Designing a nanobody against a Cellvibrio YecA family protein

Target, a YecA family protein from Cellvibrio: MSLVEDAPISLTGAETIGDMAGDAGARRFIAALLMSPDCPAYSMNPDQLDGYLRAVAAEPKPTDIKDWMPLVFGGELPGFISGYPIDMITNALISLYNSHRAQVLNNQCTLSFPYEYAEDRASRIQAEQWARGFMQGYIFWQDIWSQYLDENQTGSNLAVILPISTNDEIDDILATISAVADANYALQTGVTIPDLTQMFNRLPQKVIEYGRIAHIIRSNSYAEACERATP

Starting binder, a nanobody of 118 residues: QVQLVESGGGLVQAGGSLRLSCVVSGSISDENSMGWYRQAPGKQRELVAAITIFAYKHYVDSVKGRFTISKDNAKKTVYLQMNSLKPEDTADYFCNLFLTGEDDKSVWGQGTQVTVSS

Predicted structure:
Amino acid sequence: MSLVEDAPISLTGAETIGDMAGDAGARRFIAALLMSPDCPAYSMNPDQLDGYLRAVAAEPKPTDIKDWMPLVFGGELPGFISGYPIDMITNALISLYNSHRAQVLNNQCTLSFPYEYAEDRASRIQAEQWARGFMQGYIFWQDIWSQYLDENQTGSNLAVILPISTNDEIDDILATISAVADANYALQTGVTIPDLTQMFNRLPQKVIEYGRIAHIIRSNSYAEACERATP
Amino acid sequence: QVQLVESGGGLVQAGGSLRLSCVVSGSISDENSMGWYRQAPGKQRELVAAITIFAYKHYVDSVKGRFTISKDNAKKTVYLQMNSLKPEDTADYFCNLFLTGEDDKSVWGQGTQVTVSS
Repeated sequence: MSLVEDAPISLTGAETIGDMAGDAGARRFIAALLMSPDCPAYSMNPDQLDGYLRAVAAEPKPTDIKDWMPLVFGGELPGFISGYPIDMITNALISLYNSHRAQVLNNQCTLSFPYEYAEDRASRIQAEQWARGFMQGYIFWQDIWSQYLDENQTGSNLAVILPISTNDEIDDILATISAVADANYALQTGVTIPDLTQMFNRLPQKVIEYGRIAHIIRSNSYAEACERATP
Repeated sequence: QVQLVESGGGLVQAGGSLRLSCVVSGSISDENSMGWYRQAPGKQRELVAAITIFAYKHYVDSVKGRFTISKDNAKKTVYLQMNSLKPEDTADYFCNLFLTGEDDKSVWGQGTQVTVSS
């Protein structure tokens, strides 16, 4: 079953019991599950998962849930977590993914946490964890993104039709999200506090720009695949 | 304990190339960032290039297009490929490992000298 598509999958049909079928219900269920002591030790926390799903839902290339779901739980899929079968967990993750996919397609980014820089790390921990999850989703697609970040693009075998400013734009997006993910490291590398503050404030804008570029990449990859399929 | 061992420095003529290596010994979490810094005589240590735990690469403007940082996780090694070297690149080059956590630990190597002659 392919659960990854360009458009959100609607949970249509008769009204289900309670809010478990809605986005809010799926969020509550998954958050409780991830905090369960039965969850695998290297599982994502809820903030990290939300960022991860946003990056995966940008879909610079079509993907299968089988490819991205295991990372949520540290690399392996258990059959059950806290007595819930993996199929139920999968359906909840699909619902959350579709919510993010809808925001990507509508150029929206709704963040449920403060994303202002604060010297106190605890005050910015939600943004930090979200951005770390997002960067894990970026790494999931690293082979595609690296083609657009390679400084030696002129030597590449890929026929990429993107403006040169897109490389600078990708670099700025990833610098911003990376700085949110590890603000103290950004400071060590020489980012100033005023610049870091601006980077935090611009997080939703940069996430939206990431999805726009991913769409361009996906369109080019589809065109190339069609060309190769002609005998 | 975690230790960093740099290698690959030396004397090279302007326009030449060098590749620096930094090997991490000891047990480390996968949540680390690594970078190359340099210090010329009489100057403060400055960032040259960094690679974050999220594979994002950052370069100081003076080396963009000439230097490339890369990481081999299996070998626990970070590299700095330095092309089109200029005399102003002459410095001691230091590897840094940054361990994000409660205490935000930073580990430095001993350095390797790069000298670029005219």

The site is mostly helical. It includes the target's basic R121 and R132, its nonpolar M135, I139 and L174, and a stretch running from the loop residue D182 through N184, Y185, Q188 and T189. Numbering is sequential along each chain and follows no antibody scheme.

All structures and binding effects here are computed predictions rather than measurements. Each round alters the parent sequence, meaning the best design so far, and is compared with it. Changes are always in the binder.

Round 1. Does F98S/E102F/S106P weaken or strengthen the binder's grip on the target? Prediction: It weakens it greatly. In the parent sequence, F98 of CDR3 lies against target N184, Y185 and Q188, while binder E102 and S106 only graze target R121 and Q188, respectively. The variant cannot be placed reliably on the target. Losing the aromatic ring is a plausible cause, and proline may distort the loop, but the three effects cannot be separated.

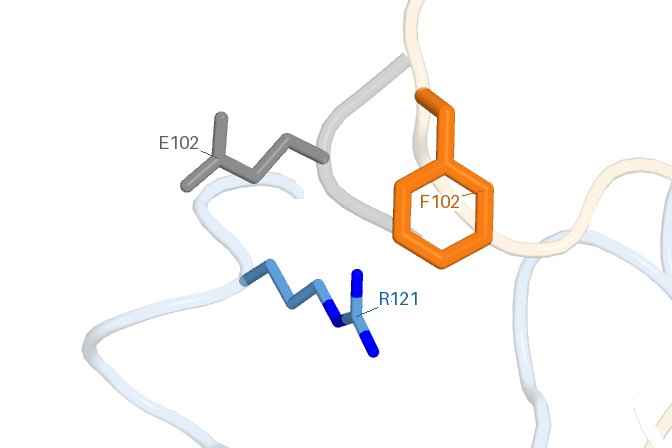
E102F near target R121, overlaid on the parent's pose, with the old side chain gray, the new one orange and target residues blue. Throughout, dashed lines are the polar contacts of just the one model drawn; the description keeps to bonds found in a majority of the models.

Round 2. Does S106D improve binding, or is it a liability? Prediction: It is a serious liability. Binder S106 makes only glancing contact with target Q188, yet aspartate here leaves no dependable model of the complex. So light a contact does not explain so large a loss. One possibility is that another negative charge unsettles CDR3, which already carries E102, D103 and D104.

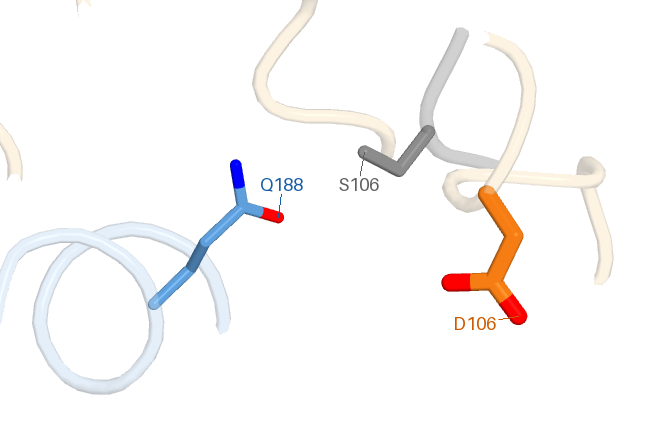
S106D beside target Q188, overlaid on the parent's pose.

Round 3. Is N96D harmful or helpful? Prediction: Harmful, apparently. Binder N96 forms a hydrogen bond with target Q188, and aspartate keeps it. The losses come farther along CDR3, where the G101 backbone hydrogen bond and the D104 salt bridge, both to target R121, disappear. The added charge may shift the loop, which suggests that a change can preserve its own contact and still cost others.

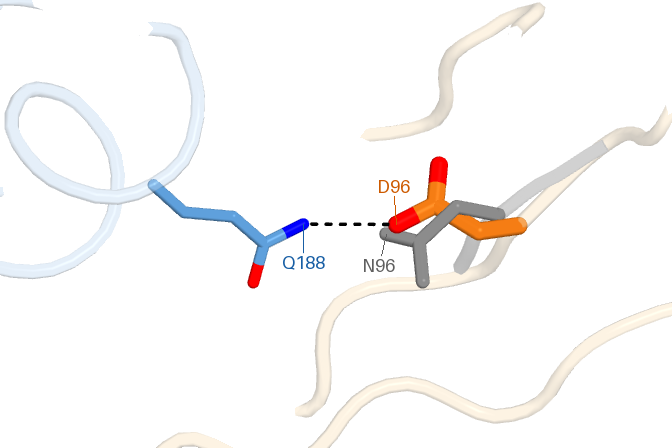
N96D with target Q188.

Round 4. Is F98L bad news for binding? Prediction: Yes, binding suffers badly. The binder's phenylalanine rests on target N184, Y185 and Q188, whereas the leucine variant has no trustworthy pose. Leucine is still hydrophobic, so greasiness alone seems insufficient. This part of the target helix probably needs the broad, flat face of a ring.

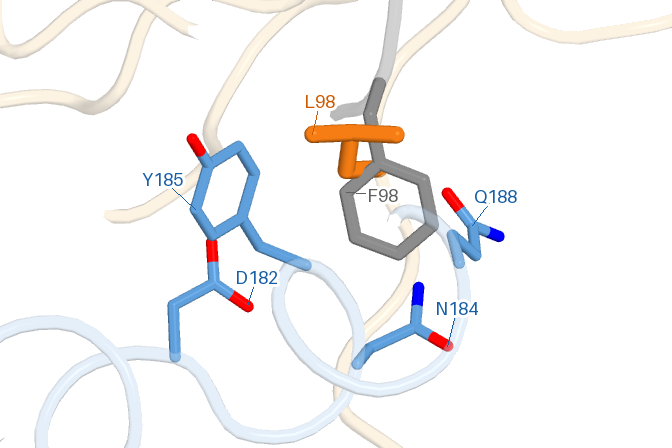
F98L with target D182, N184, Y185 and Q188.

Round 5. Would F98V disrupt binding to the target? Prediction: Yes, binding is severely disrupted. The ring that covers target N184, Y185 and Q188 is again removed, and no convincing bound arrangement emerges. Valine is shorter than leucine and branches close to the backbone, so it is presumably no better able to span that surface.

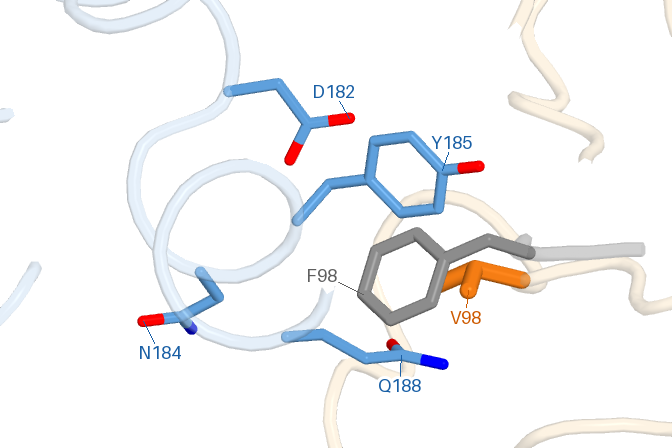
F98V with target D182, N184, Y185 and Q188.

Round 6. Does D104T loosen or tighten the binder's hold? Prediction: It loosens it greatly. Binder D104 makes a salt bridge with target R121, and it both touches and hydrogen-bonds to target N184. With threonine, the binder's placement becomes uncertain. A hydroxyl can form hydrogen bonds but offers arginine no opposite charge, so the missing carboxylate is the likely cause.

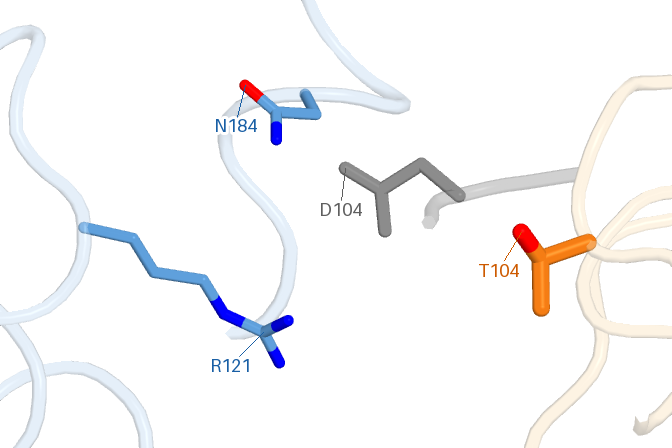
D104T with target R121 and N184, overlaid on the parent's pose.

Round 7. Does S33R/A50L/I53V improve binding, or is it a liability? Prediction: It is a major liability. The small binder residues S33 in CDR1 and A50 in CDR2 sit against target Y185, while binder I53 brushes target R132 and I139. The variant yields no reliable complex. Arginine and leucine may crowd the space that Y185 occupies, although none of these changes is tested alone.

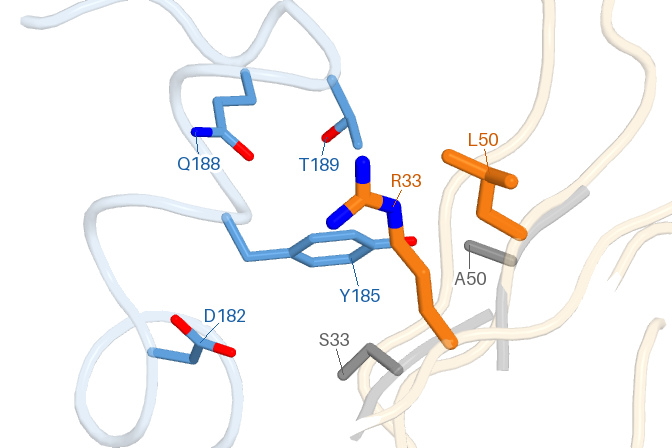
S33R and A50L with target D182, Y185, Q188 and T189.

Round 8. Is Y56N/E102H/S106Y harmful or helpful? Prediction: Very harmful, apparently. Binder Y56 in CDR2 hydrogen-bonds to the side chain and backbone of target D171 and leans on target L174 and A175. Binder E102 and S106 have only marginal contacts. Asparagine may fall short of the tyrosine's partners, or a bulky residue at 106 may fit poorly beside target Q188. Without a credible pose the cause stays open, and the starting design remains the parent sequence.

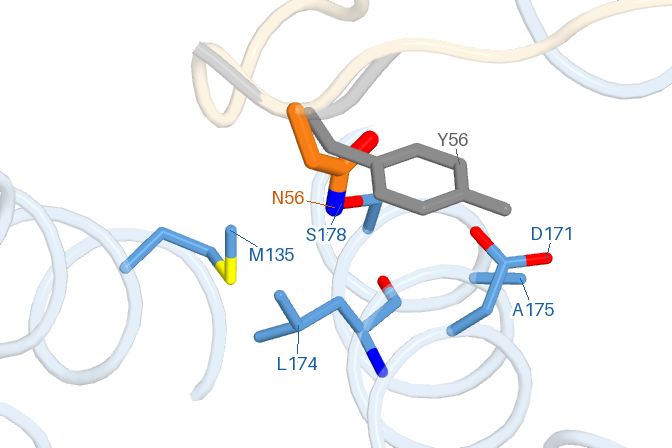
Y56N with target M135, D171, L174, A175 and S178, overlaid on the parent's pose.

Round 9. Is F98Y bad news for binding? Prediction: No, good news: binding rises. Tyrosine covers target N184, Y185 and Q188 just as phenylalanine does. Elsewhere, binder K64 gains a salt bridge to target D171, and binder M34 loses its backbone hydrogen bond to target Y185. Unlike leucine and valine, tyrosine keeps the ring, and its hydroxyl may suit these polar neighbors, though no new hydrogen bond at 98 accounts for the gain. F98Y is carried forward.

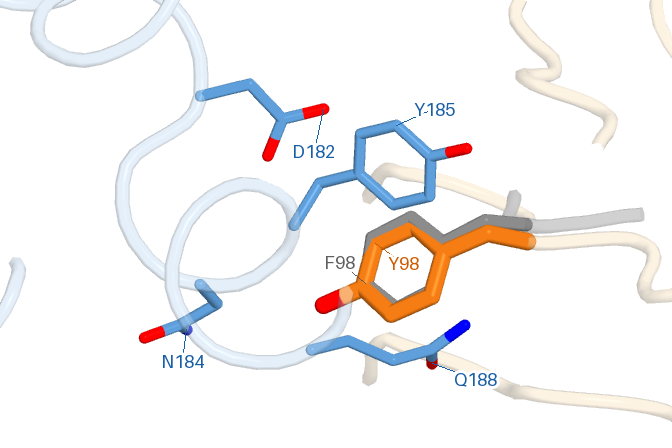
F98Y with target D182, N184, Y185 and Q188.

Round 10. Would A55G/H58N/T100S disrupt binding to the target? Prediction: No, it enhances binding. In CDR3, S100 keeps threonine's hydrogen bond to target D182 while giving up the packing against it. In CDR2, G55 gains a faint contact with target I139, position 58 has no lasting target contact before or after, and Y56 now also rests on target S178. Glycine may let CDR2 settle more comfortably, but no single change can take the credit. All three join the parent sequence.

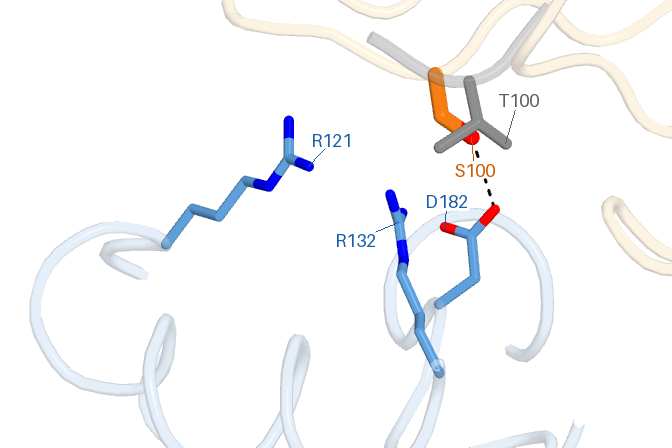
T100S with target R121, R132 and D182.

Round 11. Does G35I/Y98R/G101R weaken or strengthen the grip? Prediction: It weakens it sharply. In the parent sequence, G35 just reaches target Y185, Y98 covers target N184, Y185 and Q188, and the G101 backbone hydrogen-bonds to target R121. The variant has no well-defined bound position. It loses the ring, adds bulk near Y185 and brings positive charge toward R121, and any of these could be responsible.

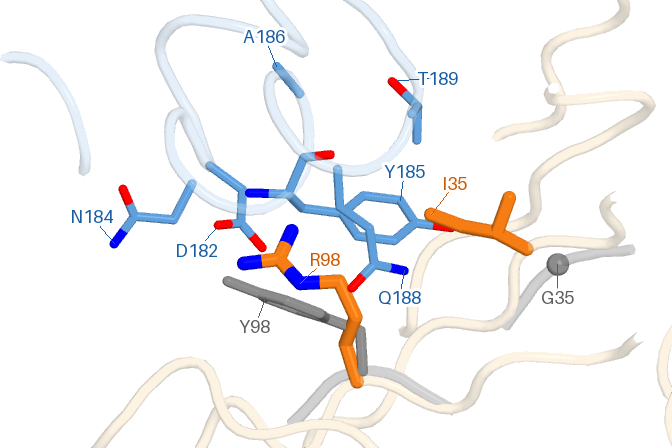
Y98R and G35I with target D182, N184, Y185, A186, Q188 and T189, overlaid on the parent's pose.

Round 12. Does S33A/F54V/Y98Q improve binding, or is it a liability? Prediction: It is a heavy liability. Binder A33 still meets target Y185. Binder V54 keeps target R132 and M135 and trades Q136 for S178 and A181, while binder Q98 retains target Y185 but lets go of N184 and Q188. Binder T52 and I53 gain packing against target Y185 and D182, respectively, but binder Y56 leaves target M135 and binder S100 loses its hydrogen bond to target D182. Removing two aromatic rings probably costs more than the new contacts return.

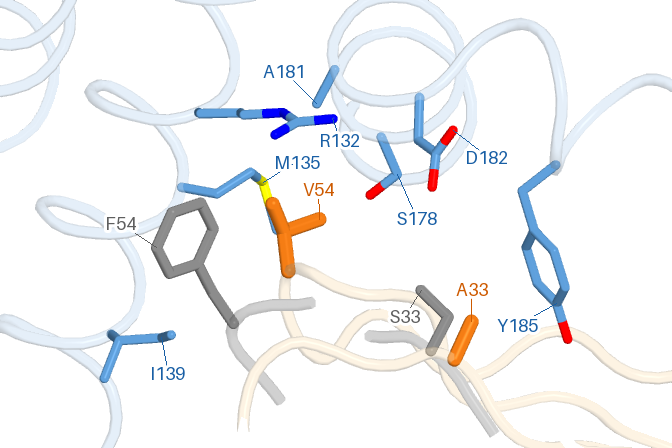
F54V and S33A with target R132, M135, I139, S178, A181, D182 and Y185.

Round 13. Is I53M/F54W/Y56V harmful or helpful? Prediction: Helpful, apparently. Where binder F54 meets target R132, M135 and Q136, W54 spreads across R132, M135, I139, S178, A181 and D182. Binder V56 keeps only target L174, giving up M135, I139 and S178, and binder M53 skims target R132 and D182. Target Y185 regains its hydrogen bond with the binder's M34 backbone and picks up packing from binder T52. The larger indole seems to take over surface that the tyrosine vacates, so the changes may work as a set. All three are carried forward.

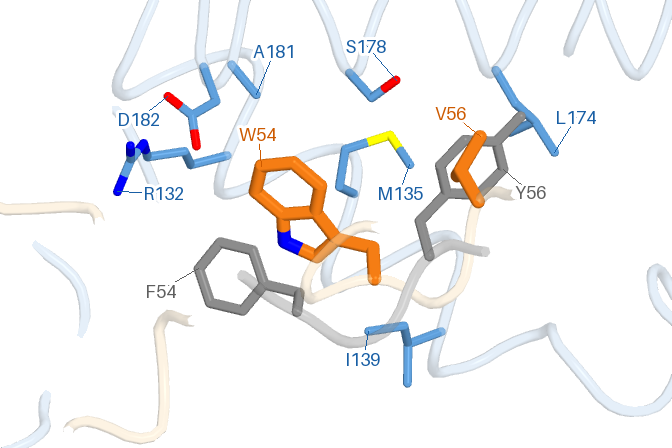
F54W and Y56V with target R132, M135, I139, L174, S178, A181 and D182.

Round 14. Is G35E/Y98G/S100G bad news for binding? Prediction: Yes, binding suffers greatly. The glycines remove both the ring lying on target N184, Y185 and Q188 and the hydroxyl bonded to target D182. Glutamate puts a charged side chain where binder G35 lightly meets target Y185. No reliable pose remains, plausibly through some mix of lost packing, crowding and a floppier CDR3.

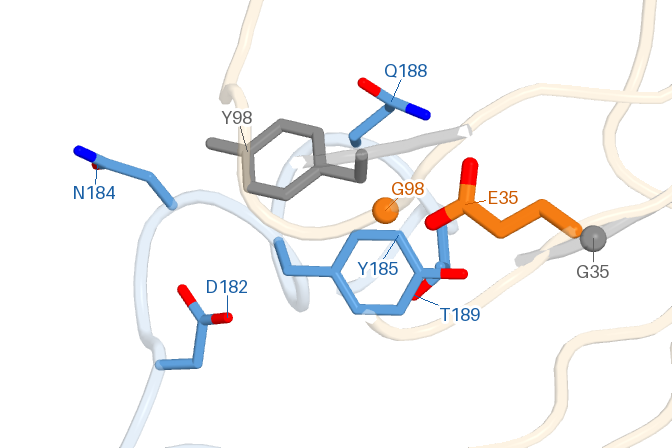
Y98G and G35E with target D182, N184, Y185, Q188 and T189, overlaid on the parent's pose.

Round 15. Would A50V/Y98I/D104F disrupt binding to the target? Prediction: Yes, binding is badly disrupted. The binder is modelled in a different pose. Its position 50 moves from target Y185 to F140, and position 98 from target N184, Y185 and Q188 to I139. Position 104 abandons its salt bridge to target R121 and hydrogen bond to N184, and lies against Y138, D171, L174 and A175. These largely nonpolar contacts appear to be a poor substitute for the original anchors.

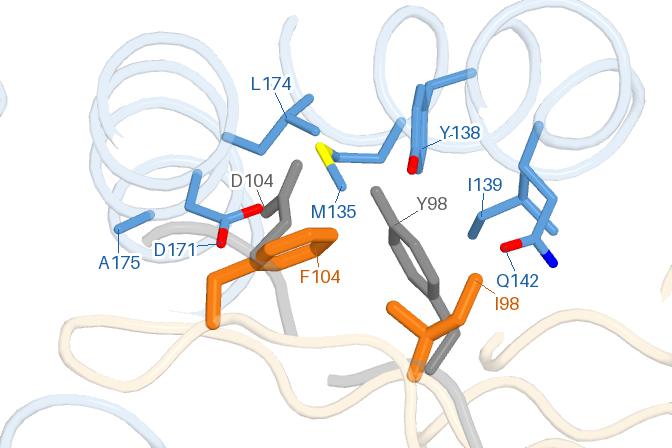
D104F and Y98I with target M135, Y138, I139, Q142, D171, L174 and A175, with the parent binder overlaid on the variant's pose.

Round 16. Does K57T/K105I/S106N weaken or strengthen the grip? Prediction: Neither, the grip is essentially unchanged. Binder positions 57 and 105 have no persistent target contact in either design. Binder S106 by now hydrogen-bonds to target Q188, and asparagine, also neutral and polar, does the same. Target T189 gains packing from binder A50, and its backbone gains a hydrogen bond with binder N58. Binder S100 switches its hydrogen bond from target D182 to R132, and binder D104 no longer sits near the like charge of D182. These shifts seem to balance, and the parent sequence stays as it is.

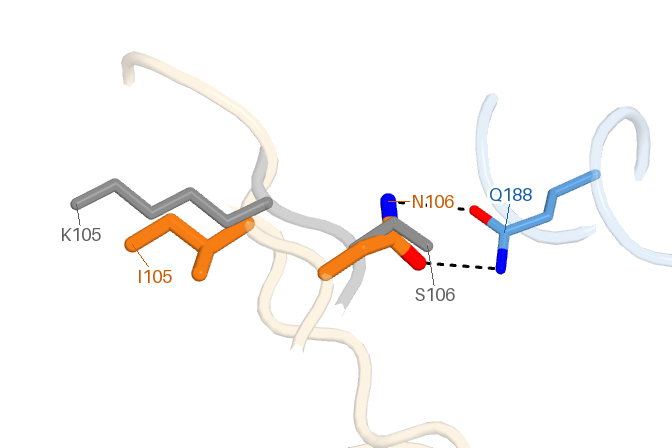
S106N and K105I with target Q188.

The best design overall comes from round 13. It carries I53M/F54W/A55G/Y56V/H58N/F98Y/T100S, has a confidently modelled interface and is predicted to bind far better than the starting nanobody.

Final sequence: QVQLVESGGGLVQAGGSLRLSCVVSGSISDENSMGWYRQAPGKQRELVAAITMWGVKNYVDSVKGRFTISKDNAKKTVYLQMNSLKPEDTADYFCNLYLSGEDDKSVWGQGTQVTVSS

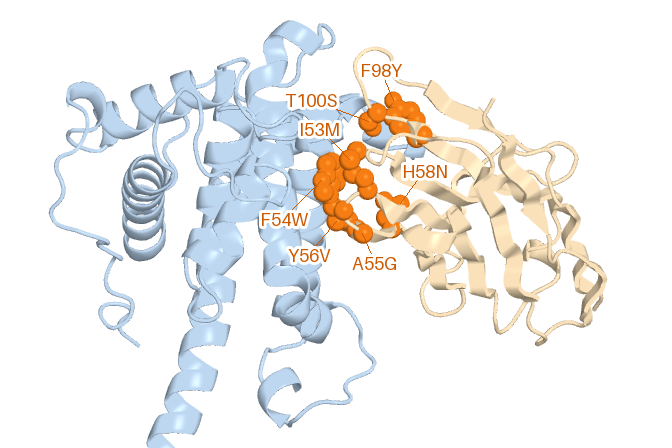
The whole final complex, with the target pale blue, the binder pale orange and the side chains that differ from the start as orange spheres.

Against this target, the predictions most clearly favor an aromatic ring at binder position 98, lying on target N184, Y185 and Q188, with tyrosine ahead of phenylalanine. They also favor aspartate at 104, which pairs with target R121 and hydrogen-bonds to N184 despite the nearby negative charge of D182. In CDR2 they favor tryptophan at 54, reaching from target R132 and M135 across to S178 and A181, although it is tested only alongside M53 and V56.

Around these anchors, the favored design keeps small binder residues at 33, 35 and 50, next to target Y185. Neutral polar side chains at binder 37, 96 and 106 hydrogen-bond to target Q188, a small hydroxyl side chain at 100 meets target D182, and the glycine backbone at 101 meets target R121.

The predictions argue against replacing the ring at 98 with an aliphatic side chain, giving up the carboxylate at 104, or placing aspartate at 96 or 106. Larger residues at 33, 35, 50 and 101 also look risky, though that evidence comes only from combined changes.